Side-chain recognition between a minibinder and a TNase-like protein

The target is a TNase-like domain-containing protein from Williamsia sp. 1135, possibly a single domain of it: MSSAPSAPTSRTPTPPPAPTNSPCSEQQPQLRKAPVHRYARLTLRLRYAATTALTATVLASCAVSTTADPSTPTTELTDPAPAQTVNVPVERAIDGDTIVVTDPTRGSLTVRLIGIDTPETKDPDAPVGCFGPQAATRTTELTAGQHVRLEHDPTQSDTDRYGRTLAYVWLPTGQLLNEQLLAGGYAREYTYRHQPYAYRDQFLAAEDAARTNATGLWGACPAR

The starting design is a minibinder of 91 residues: MEKMGIKFEKLTEDELDLIFSVVDYLLRGGFATQEIIEASIAIIEEGSDEALDVLYYELLDYLKLYAPESEQERDIREEAKEILEIFKRVA

Predicted complex (target, then binder):
């Protein structure tokens, strides 16, 4: 009597799990290096500042010709503006970067000048900023008795969180009040919440010229 | 200074934009120390973690030394505080 064969062993074993994988592991790792080109302008300023020790060079420079302040407008008002352009009378300046106008449909508007910031004159929790009263006087001088054109920036909200109308303010001379205050050293450039505005590059250039020439607050106020 | 251990690779592009908008303000306004200038170059060009630690302490010093004198200065101070919190998160 031969022993019967053992139990059948023809089970197919469960195949082992295949090594599956391959997530897209061949992607190049994304280096998180700073994109040097993104900050190229800032890098140039940083390197200039690092090397500019101190040759406070009193050059006979063309900048001195700007001490004859151009109170004379350089351009006449250009018409025709787009059909929605309305000149509105200025009621008063509140401070250097804020005026009140009379709009024909909305009444009195408080207008905050886009892209600039004048030294504080009214914060009870801070000292009056150096050159703040001078900036308020200058804005009053440029706007008193004038009609101005308000230009909105579509990349900015129409009003700020205080209900002030955000605008560029064009004088009857064709000059941009916002830029004139920077060029005169009455204001610093201000990019609210990192949102670039339409005239930012030319406002930075105007501020840079004022700072380089020690104009207004840049000559009268200590570095903070 | 004590190391914070801040990691450049953990910063987003938006966070870098915030950092360098504040650095640009400080530079143009005359608040930037030599340490801020050199650290900022090293962060931009090299992604230096050690330069981020330097910038952390320099922003602390800025916040201690200056009261705000304008609407922009109040906003810059709040952004500097936000940057310090970002640095703590990625340390």
């Amino acid at each position: 009597m031969s022993s019967a064969p053992s139990a059948p062993t023809s089970r197919t074993p469960t195949p082992p799990p295949a090594p599956t994988n391959s997530p897209c592991s061949e992607q190049q790792p994304q280096l998180r290096k700073a994109p040097v080109h993104r900050y190229a302008r800032l890098t140039l300023r940083l390197r200039y500042a690092a090397t500019t020790a101190l040759t406070a060079t009193v050059l006979a420079s063309c900048a001195v010709s700007t001490t004859a302040d151009p109170s004379t407008p350089t351009t006449e008002l250009t018409d025709p503006a787009p059909a929605q352009t309305v000149n509105v009378p200025v009621e008063r300046a509140i401070d250097g970067d804020t005026i009140v106008v009379t709009d024909p449909t909305r009444g009195s508007l408080t207008v905050r000048l886009i892209g600039i910031d004048t030294p504080e004159t009214k914060d009870p929790d801070a000292p009056v900023g150096c050159f703040g009263p001078q900036a308020a006087t200058r804005t009053t001088e440029l706007t008193a008795g004038q009609h101005v054109r308000l230009e909105h920036d579509p990349t900015q909200s129409d009003t700020d969180r205080y209900g002030r109308t955000l605008a560029y303010v064009w004088l009857p001379t064709g000059q941009l009040l916002n830029e004139q205050l920077l060029a005169g050293g009455y204001a610093r450039e201000y990019t609210y919440r990192h949102q670039p505005y339409a005239y930012r590059d030319q406002f930075l250039a105007a501020e840079d010229a004022a700072r380089t020439n020690a104009t207004g607050l840049w000559g009268a106020c200590p570095a903070r | 200074m004590e190391k914070m251990g801040i990691k450049f690779e953990k910063l987003t592009e938006d966070e870098l934009d915030l950092i360098f908008s504040v650095v640009d303000y400080l530079l143009r306004g005359g608040f930037a120390t030599q340490e801020i200038i050199e650290a900022s170059i090293a962060i931009i060009e090299e992604g230096s973690d050690e330069a981020l630690d330097v910038l952390y302490y320099e922003l602390l010093d800025y916040l201690k030394l200056y009261a705000p004198e304008s609407e922009q200065e109040r906003d810059i101070r709040e952004e500097a505080k936000e940057i310090l919190e970002i640095f703590k998160r990625v340390a």

The site combines a hydrophobic strip with a highly charged surface. The binder's first two helices lie against target Tyr39, Leu42 and Leu46, which are flanked by Arg38, Arg45 and Arg47. Its fourth helix and the preceding loop meet target loops bearing Asp117, Glu120, Arg161 and Tyr190. All structures here are models, and every effect on binding is computed rather than measured. Substitutions always refer to the binder, and each variant is compared with the working design, the best found up to that point.

Leu16Lys, Gly29Gln and Ser48Asp together score above the starting design. In helix 1, Gly29 only grazes target Arg188, whereas glutamine lies against it and forms a hydrogen bond. Position 16 remains marginal to the interface and loop position 48 stays outside it. Gln29 is thus the likeliest contributor, though its effect is not isolated. All three substitutions enter the working design.

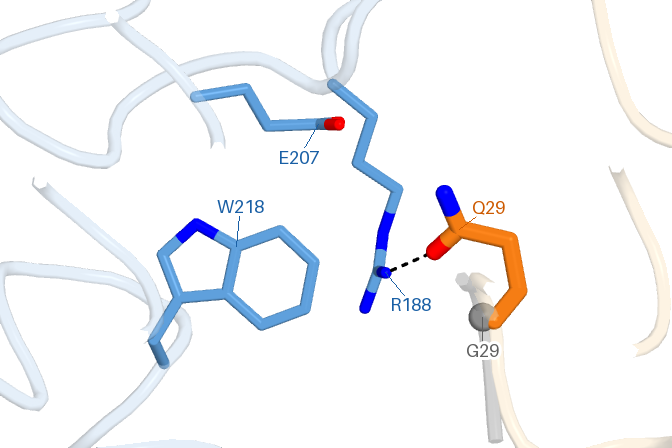
Gly29Gln beside target Arg188, Glu207 and Trp218, with the old side chain gray, the new one orange and target residues blue. These views use one predicted model apiece and draw its polar contacts as dashes; the discussion ignores those that don't recur across predictions.

Ala42Lys scores below the working design. Neither side chain at this helix 2 position keeps contact with the target, yet binder Asp75 loses its salt bridge to target Arg161, and binder Glu79 its packing on target Arg193. The effect appears indirect, and the contacts do not reveal its route.

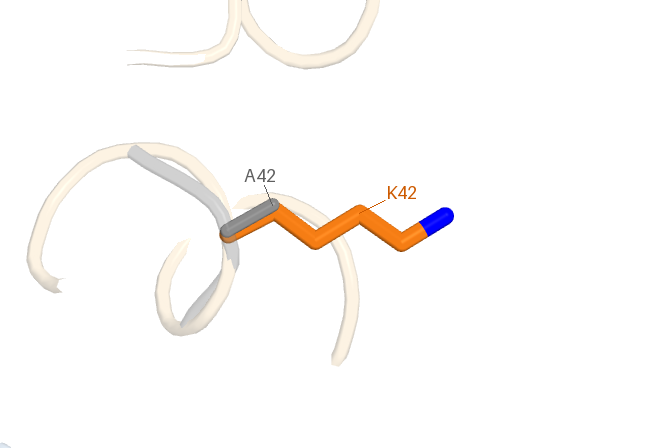
Ala42Lys, with no target residue near enough to be drawn.

The combination of Lys16Trp, Ser40Leu and Glu46Asp falls far below the working design. No reliable binding arrangement emerges. Of the original residues, only Ser40 in helix 2 rests firmly on the target, at Leu46. Leucine may crowd that spot, but any of the substitutions could be responsible.

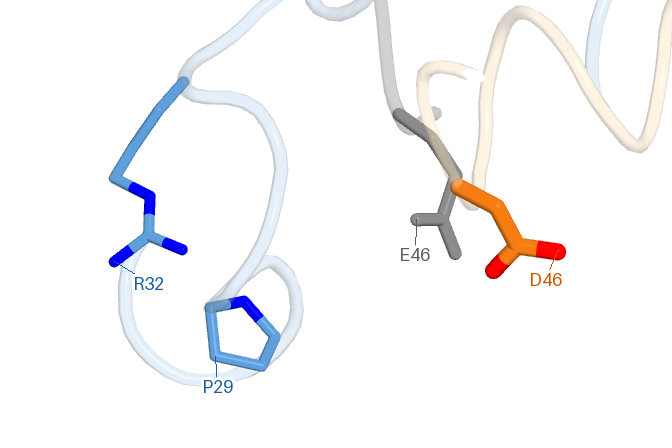
Glu46Asp with target Pro29 and Arg32.

Glu79Asp, in helix 4, scores far below the working design. Glutamate lies along target Arg193 and hydrogen-bonds to its backbone, while aspartate trades these contacts for a salt bridge to the same residue. The shorter reach may matter, although the contacts hardly explain so large a drop. A new salt bridge is evidently no guarantee of better predicted binding.

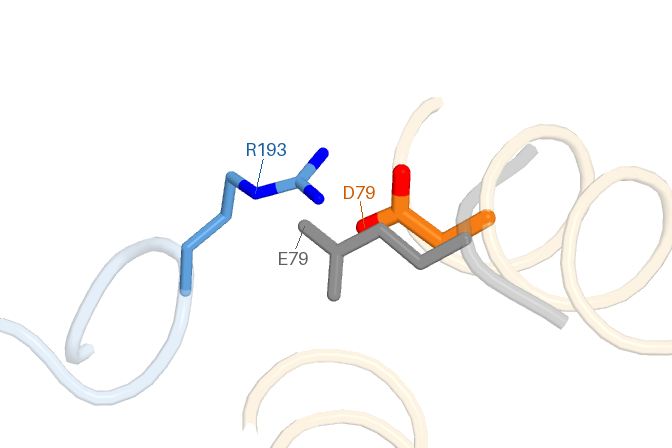
Glu79Asp with target Arg193.

With Gln72Gly, the design scores above its predecessor. This helix 4 glutamine packs against target Asp117 and Tyr190 and hydrogen-bonds to the backbone of Glu189. Glycine gives up those contacts but keeps the main-chain hydrogen bond to Asp117, and binder Tyr25 and Ile76 now settle onto target Tyr190. Removing the side chain seems to let its neighbors fit the aromatic ring, outweighing glycine's usual cost in a helix. Gly72 is carried forward.

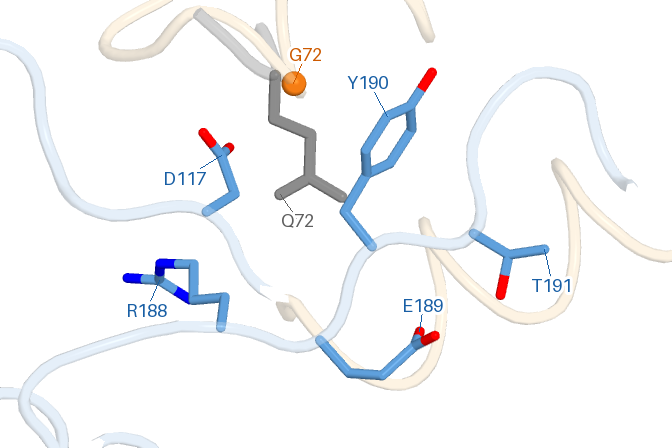
Gln72Gly with target Asp117, Arg188, Glu189, Tyr190 and Thr191.

Asp17Glu, Ile41Thr and Glu71Asp jointly score below the working design. In helix 1, Glu17 still pairs with target Arg38 but loses the hydrogen bonds to Tyr39. In helix 2, threonine gives up most of isoleucine's packing on target Leu46 and Arg47. In helix 4, Asp71 loses the salt bridges to target Arg112 and Arg164 and sits near the like-charged Glu120. Each is a plausible cost, and preserving charge clearly need not preserve geometry.

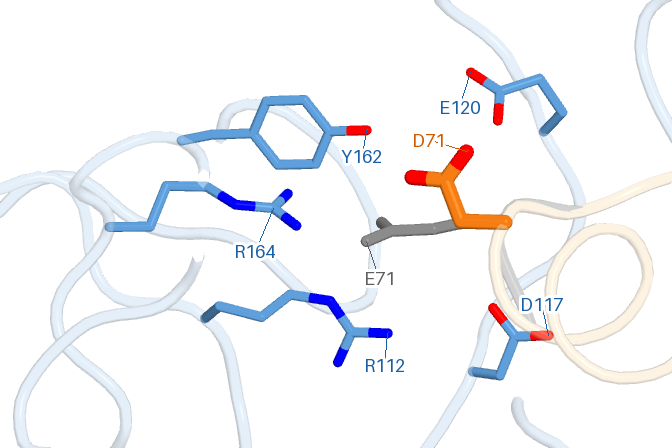
Glu71Asp with target Arg112, Asp117, Glu120, Tyr162 and Arg164.

A variant carrying the loop substitutions Gly30Asp, Phe31Trp and Glu69Phe scores far below the working design. Asp30 gains a salt bridge to target Arg188, and both new rings lie against target Arg224. However, the binder shifts, pulling its Phe20 and Asp24 off target Leu42 and breaking a hydrogen bond from its Asp17 to target Tyr39. The added bulk may buy local contacts at the expense of helix 1.

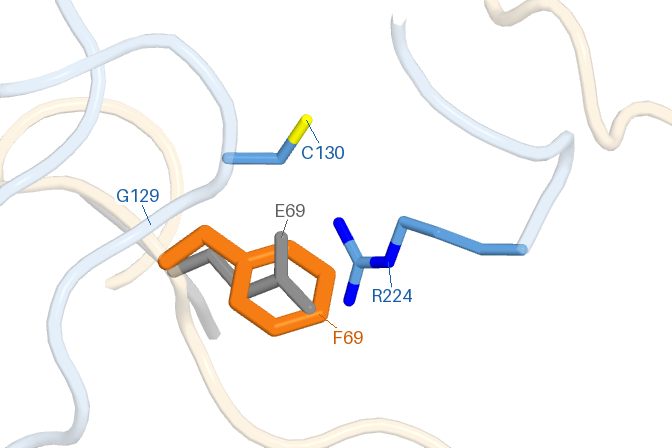
Glu69Phe with target Gly129, Cys130 and Arg224.

Phe8Ala, Glu13Ile and Ser70Ala together come in far below the working design. Position 8 has no lasting target contact before or after. Isoleucine in helix 1 cannot replace the salt bridge from Glu13 to target Arg38, and alanine in the loop lacks the hydroxyl that links Ser70 to target Asp117. The binder docks differently, perhaps because polar anchors at both ends of the site are removed at once.

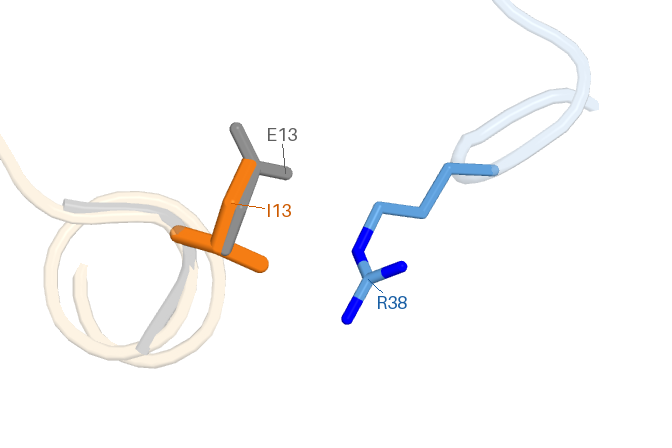
Glu13Ile with target Arg38, the old binder superimposed on the new pose.

Tyr25His, Gln29Asn and Asp48Ser score below the working design. The smaller histidine in helix 1 loses the packing on target Tyr190. Asparagine still bonds to target Arg188 but misses Glu207, which Gln29 also reaches in the working design. With position 48 still clear of the target, lost reach at 25 or 29 is the more likely cause.

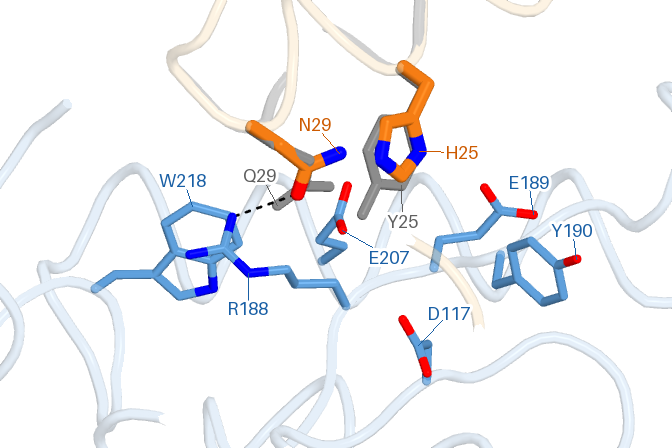
Gln29Asn and Tyr25His with target Asp117, Arg188, Glu189, Tyr190, Glu207 and Trp218.

Phe8Tyr, Phe31Tyr and Leu65Asn score about level with the working design. Positions 8 and 65 stay out of the interface, while Tyr31 adds a hydrogen bond to its packing on target Arg224. The binder also shifts, losing contacts from its Asp17 and Phe20 to target Arg38 and Tyr39. Gains and losses may cancel, and the substitutions are not kept.

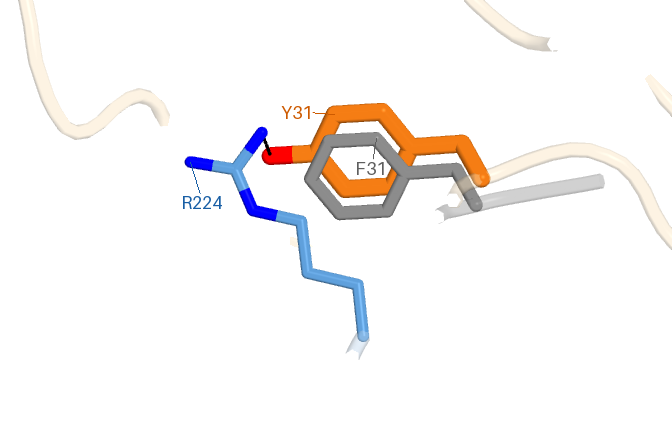
Phe31Tyr with target Arg224.

For Phe8Val, Asp24Thr and Ser40Asp, the score lies far below that of the working design. Val8 makes no lasting contact. Threonine in helix 1 forfeits the salt bridges from Asp24 to target Arg45 and Arg200, while Asp40 leaves target Leu46 for Arg47 and Tyr48. Moving a negative charge from one helix to the other may drive the accompanying shift, which loosens the hold on target Arg38 and Tyr39.

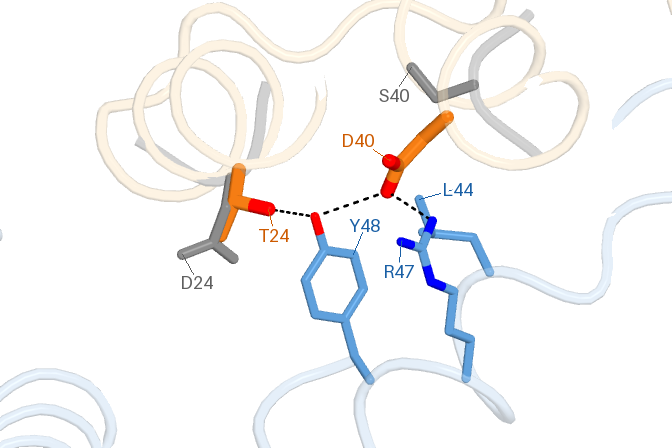
Asp24Thr and Ser40Asp with target Leu44, Arg47 and Tyr48, the old binder superimposed on the new pose.

Asp24Glu, Ala67Val and Glu79Gln together score above the working design. Glu24 gives up target Arg45 but retains Leu42 and Arg200. Nearby, binder Arg28 exchanges target Glu189 for Asp208 as a partner and no longer sits close to the like-charged Arg200. Gln79, as long as glutamate but neutral, hydrogen-bonds to target Tyr190 and lies along Arg193, while loop residue Val67 has no steady partner. Better charge pairing and the bond to Tyr190 may both help, and all three substitutions are retained.

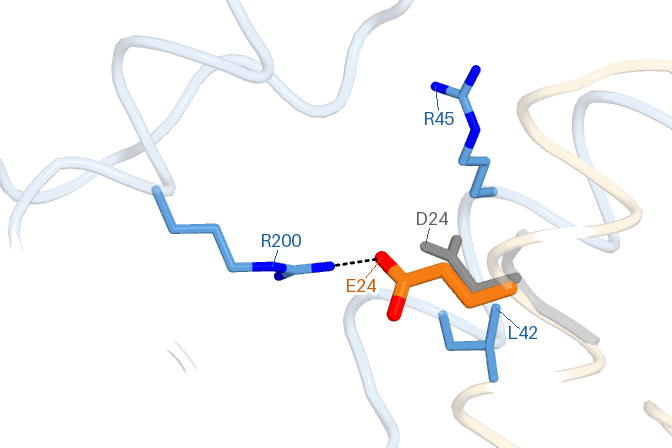
Asp24Glu with target Leu42, Arg45 and Arg200.

Glu69Lys, Ser70Lys and Gly72Arg score far below the working design. The complex cannot be modelled with confidence. The original residues hold target Glu120 and Asp117 through short-range hydrogen bonds, mostly from the main chain. Positive charge might seem suited to these acids, but long side chains probably obstruct so close an approach, and target arginines lie nearby.

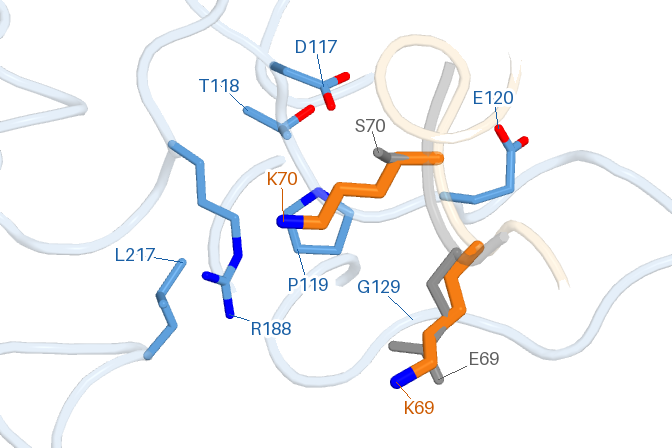
Ser70Lys and Glu69Lys near target Asp117, Glu120 and Arg188, the variant superimposed on the earlier design's pose.

The variant with Phe20Trp, Asp49Asn and Gln79Arg scores below the working design. Tryptophan in helix 1 covers target Tyr39 and Leu42 as phenylalanine does, but binder Ile44 loses both, suggesting that the larger ring displaces it. Arg79 abandons target Tyr190 and Arg193, possibly repelled by the latter. Position 49 in helix 3 stays clear of the target.

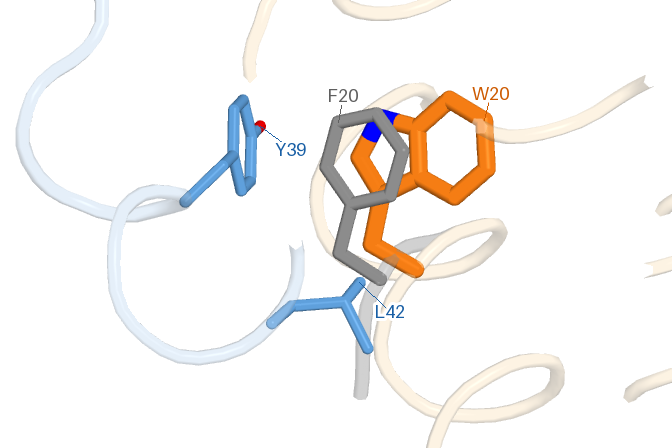
Phe20Trp with target Tyr39 and Leu42.

Glu9Thr, Ile37His and Glu45Asp leave the score essentially unchanged. Thr9 only brushes target Lys33. In helix 2, histidine loses isoleucine's packing on target Leu46 and Ala50, while Asp45 preserves the salt bridge to Arg47. This edge of the interface seems tolerant, though a new contact between binder Val67 and target Pro127 may compensate. The working design stays as it is.

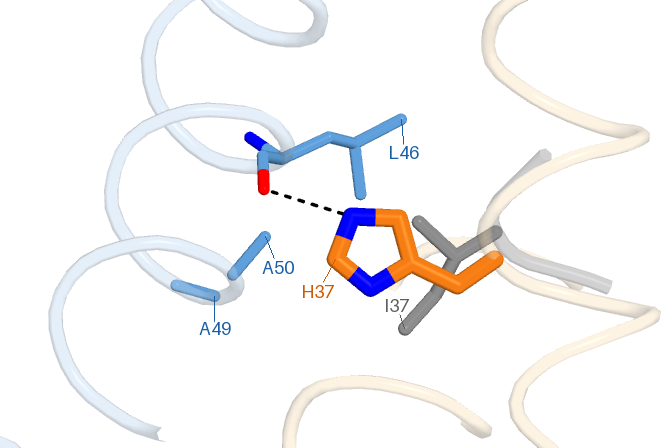
Ile37His with target Leu46, Ala49 and Ala50.

Combining Phe31Tyr, Gly72Gln and Gln79Tyr gives a score far below the working design. Tyr31 again bonds to target Arg224, and Tyr79 contacts target Arg193 but loses the bond to Tyr190. Gln72 recovers its former contacts, and binder Tyr25 and Ile76 come off target Tyr190. This mirrors the isolated Gln72Gly result and suggests that glutamine obstructs their packing, although the other substitutions may add to the loss.

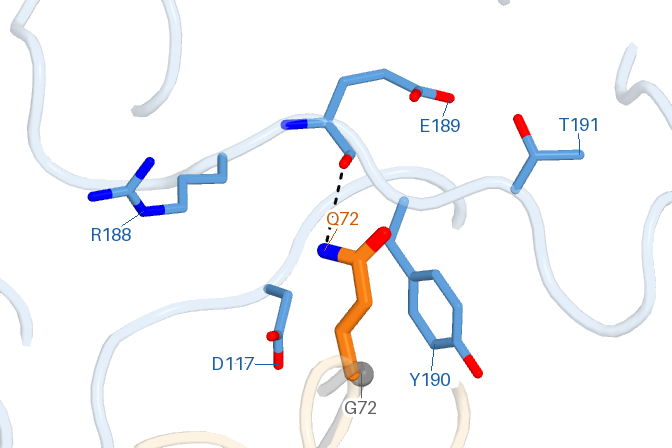
Gly72Gln with target Asp117, Arg188, Glu189, Tyr190 and Thr191.

Tyr25Asp, Glu46Pro and Glu71Tyr score far below the working design. No dependable complex is predicted, so the new contacts are unknown. The substitutions remove the ring that meets target Tyr190 and the carboxylate that pairs with target Arg112 and Arg164. Proline may also distort the end of helix 2.

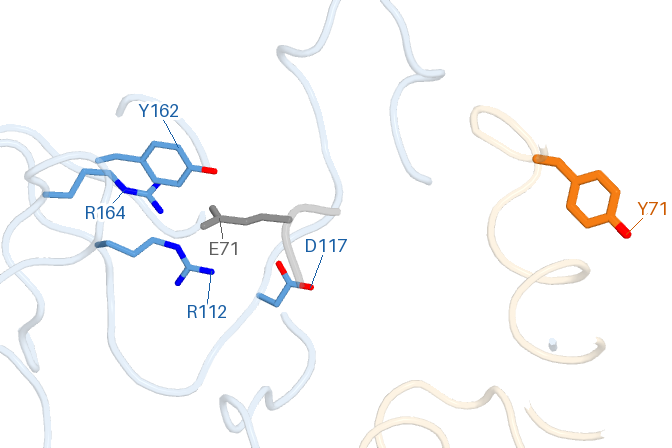
Glu71Tyr with target Arg112, Asp117, Tyr162 and Arg164, the variant superimposed on the earlier design's pose.

When Gln29Glu and Glu45Val accompany Glu71Tyr, the score is far below the working design. Again the binder's placement is unresolved. Glu29 would put a negative charge beside target Glu207, and Val45 cannot form the salt bridge to target Arg47. Every variant that alters Glu71 scores lower, which suggests that its length and charge matter, but none changes it alone.

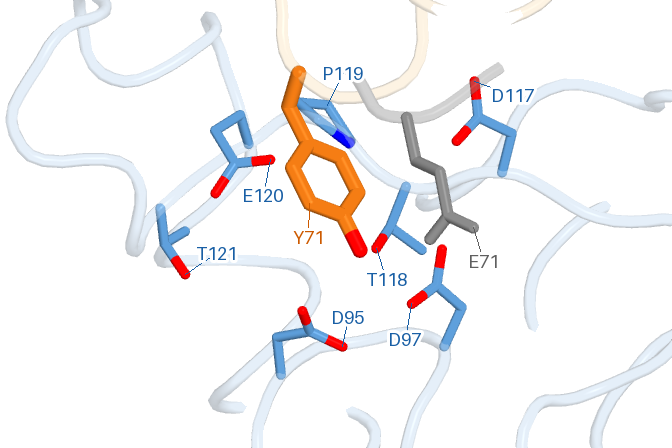
Glu71Tyr near target Asp95, Asp97, Asp117 and Glu120, the variant superimposed on the earlier design's pose.

The best design overall carries Leu16Lys, Asp24Glu, Gly29Gln, Ser48Asp, Ala67Val, Gln72Gly and Glu79Gln. It scores far above the start, and its interface is predicted with confidence.

Its sequence is: MEKMGIKFEKLTEDEKDLIFSVVEYLLRQGFATQEIIEASIAIIEEGDDEALDVLYYELLDYLKLYVPESEGERDIREQAKEILEIFKRVA

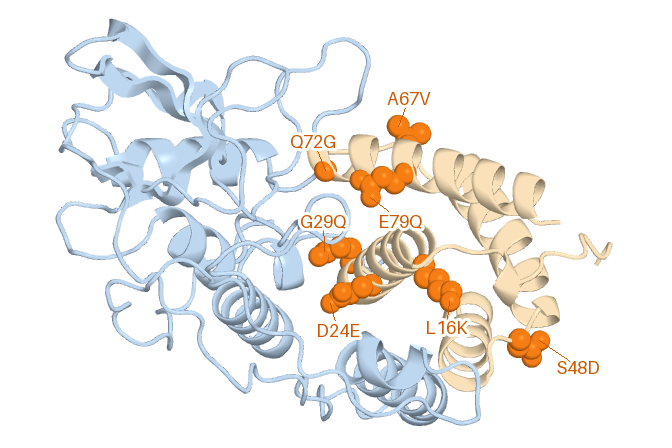
The final complex, with the target pale blue, the binder pale orange and side chains that differ from the start shown as orange spheres.

Against this target, the predictions favor a moderately sized hydrophobic face bordered by well-placed acids. Binder Phe20, Leu27, Ile41 and Ile44 cover target Tyr39, Leu42 and Leu46, with a small serine at 40 and more latitude at 37 and 45. Binder Asp17, Glu24 and Glu71 meet target Arg38, Arg200 and the Arg112–Arg164 pair, respectively. Binder Arg28 answers target Glu207 and Asp208, and Gln29 spans target Arg188 and Glu207.

Around target Tyr190, the predictions favor glycine at binder position 72, leaving room for Tyr25 and Ile76, with glutamine at 79 and Ser70 bonded to target Asp117. The clearest single features to avoid are glutamine at 72, aspartate at 79 and lysine at 42. Combined substitutions also argue against bulky or basic side chains at 69, 70 and 72, against removing the acids at 24 and 71, and against pursuing new contacts that pull helix 1 from its seat.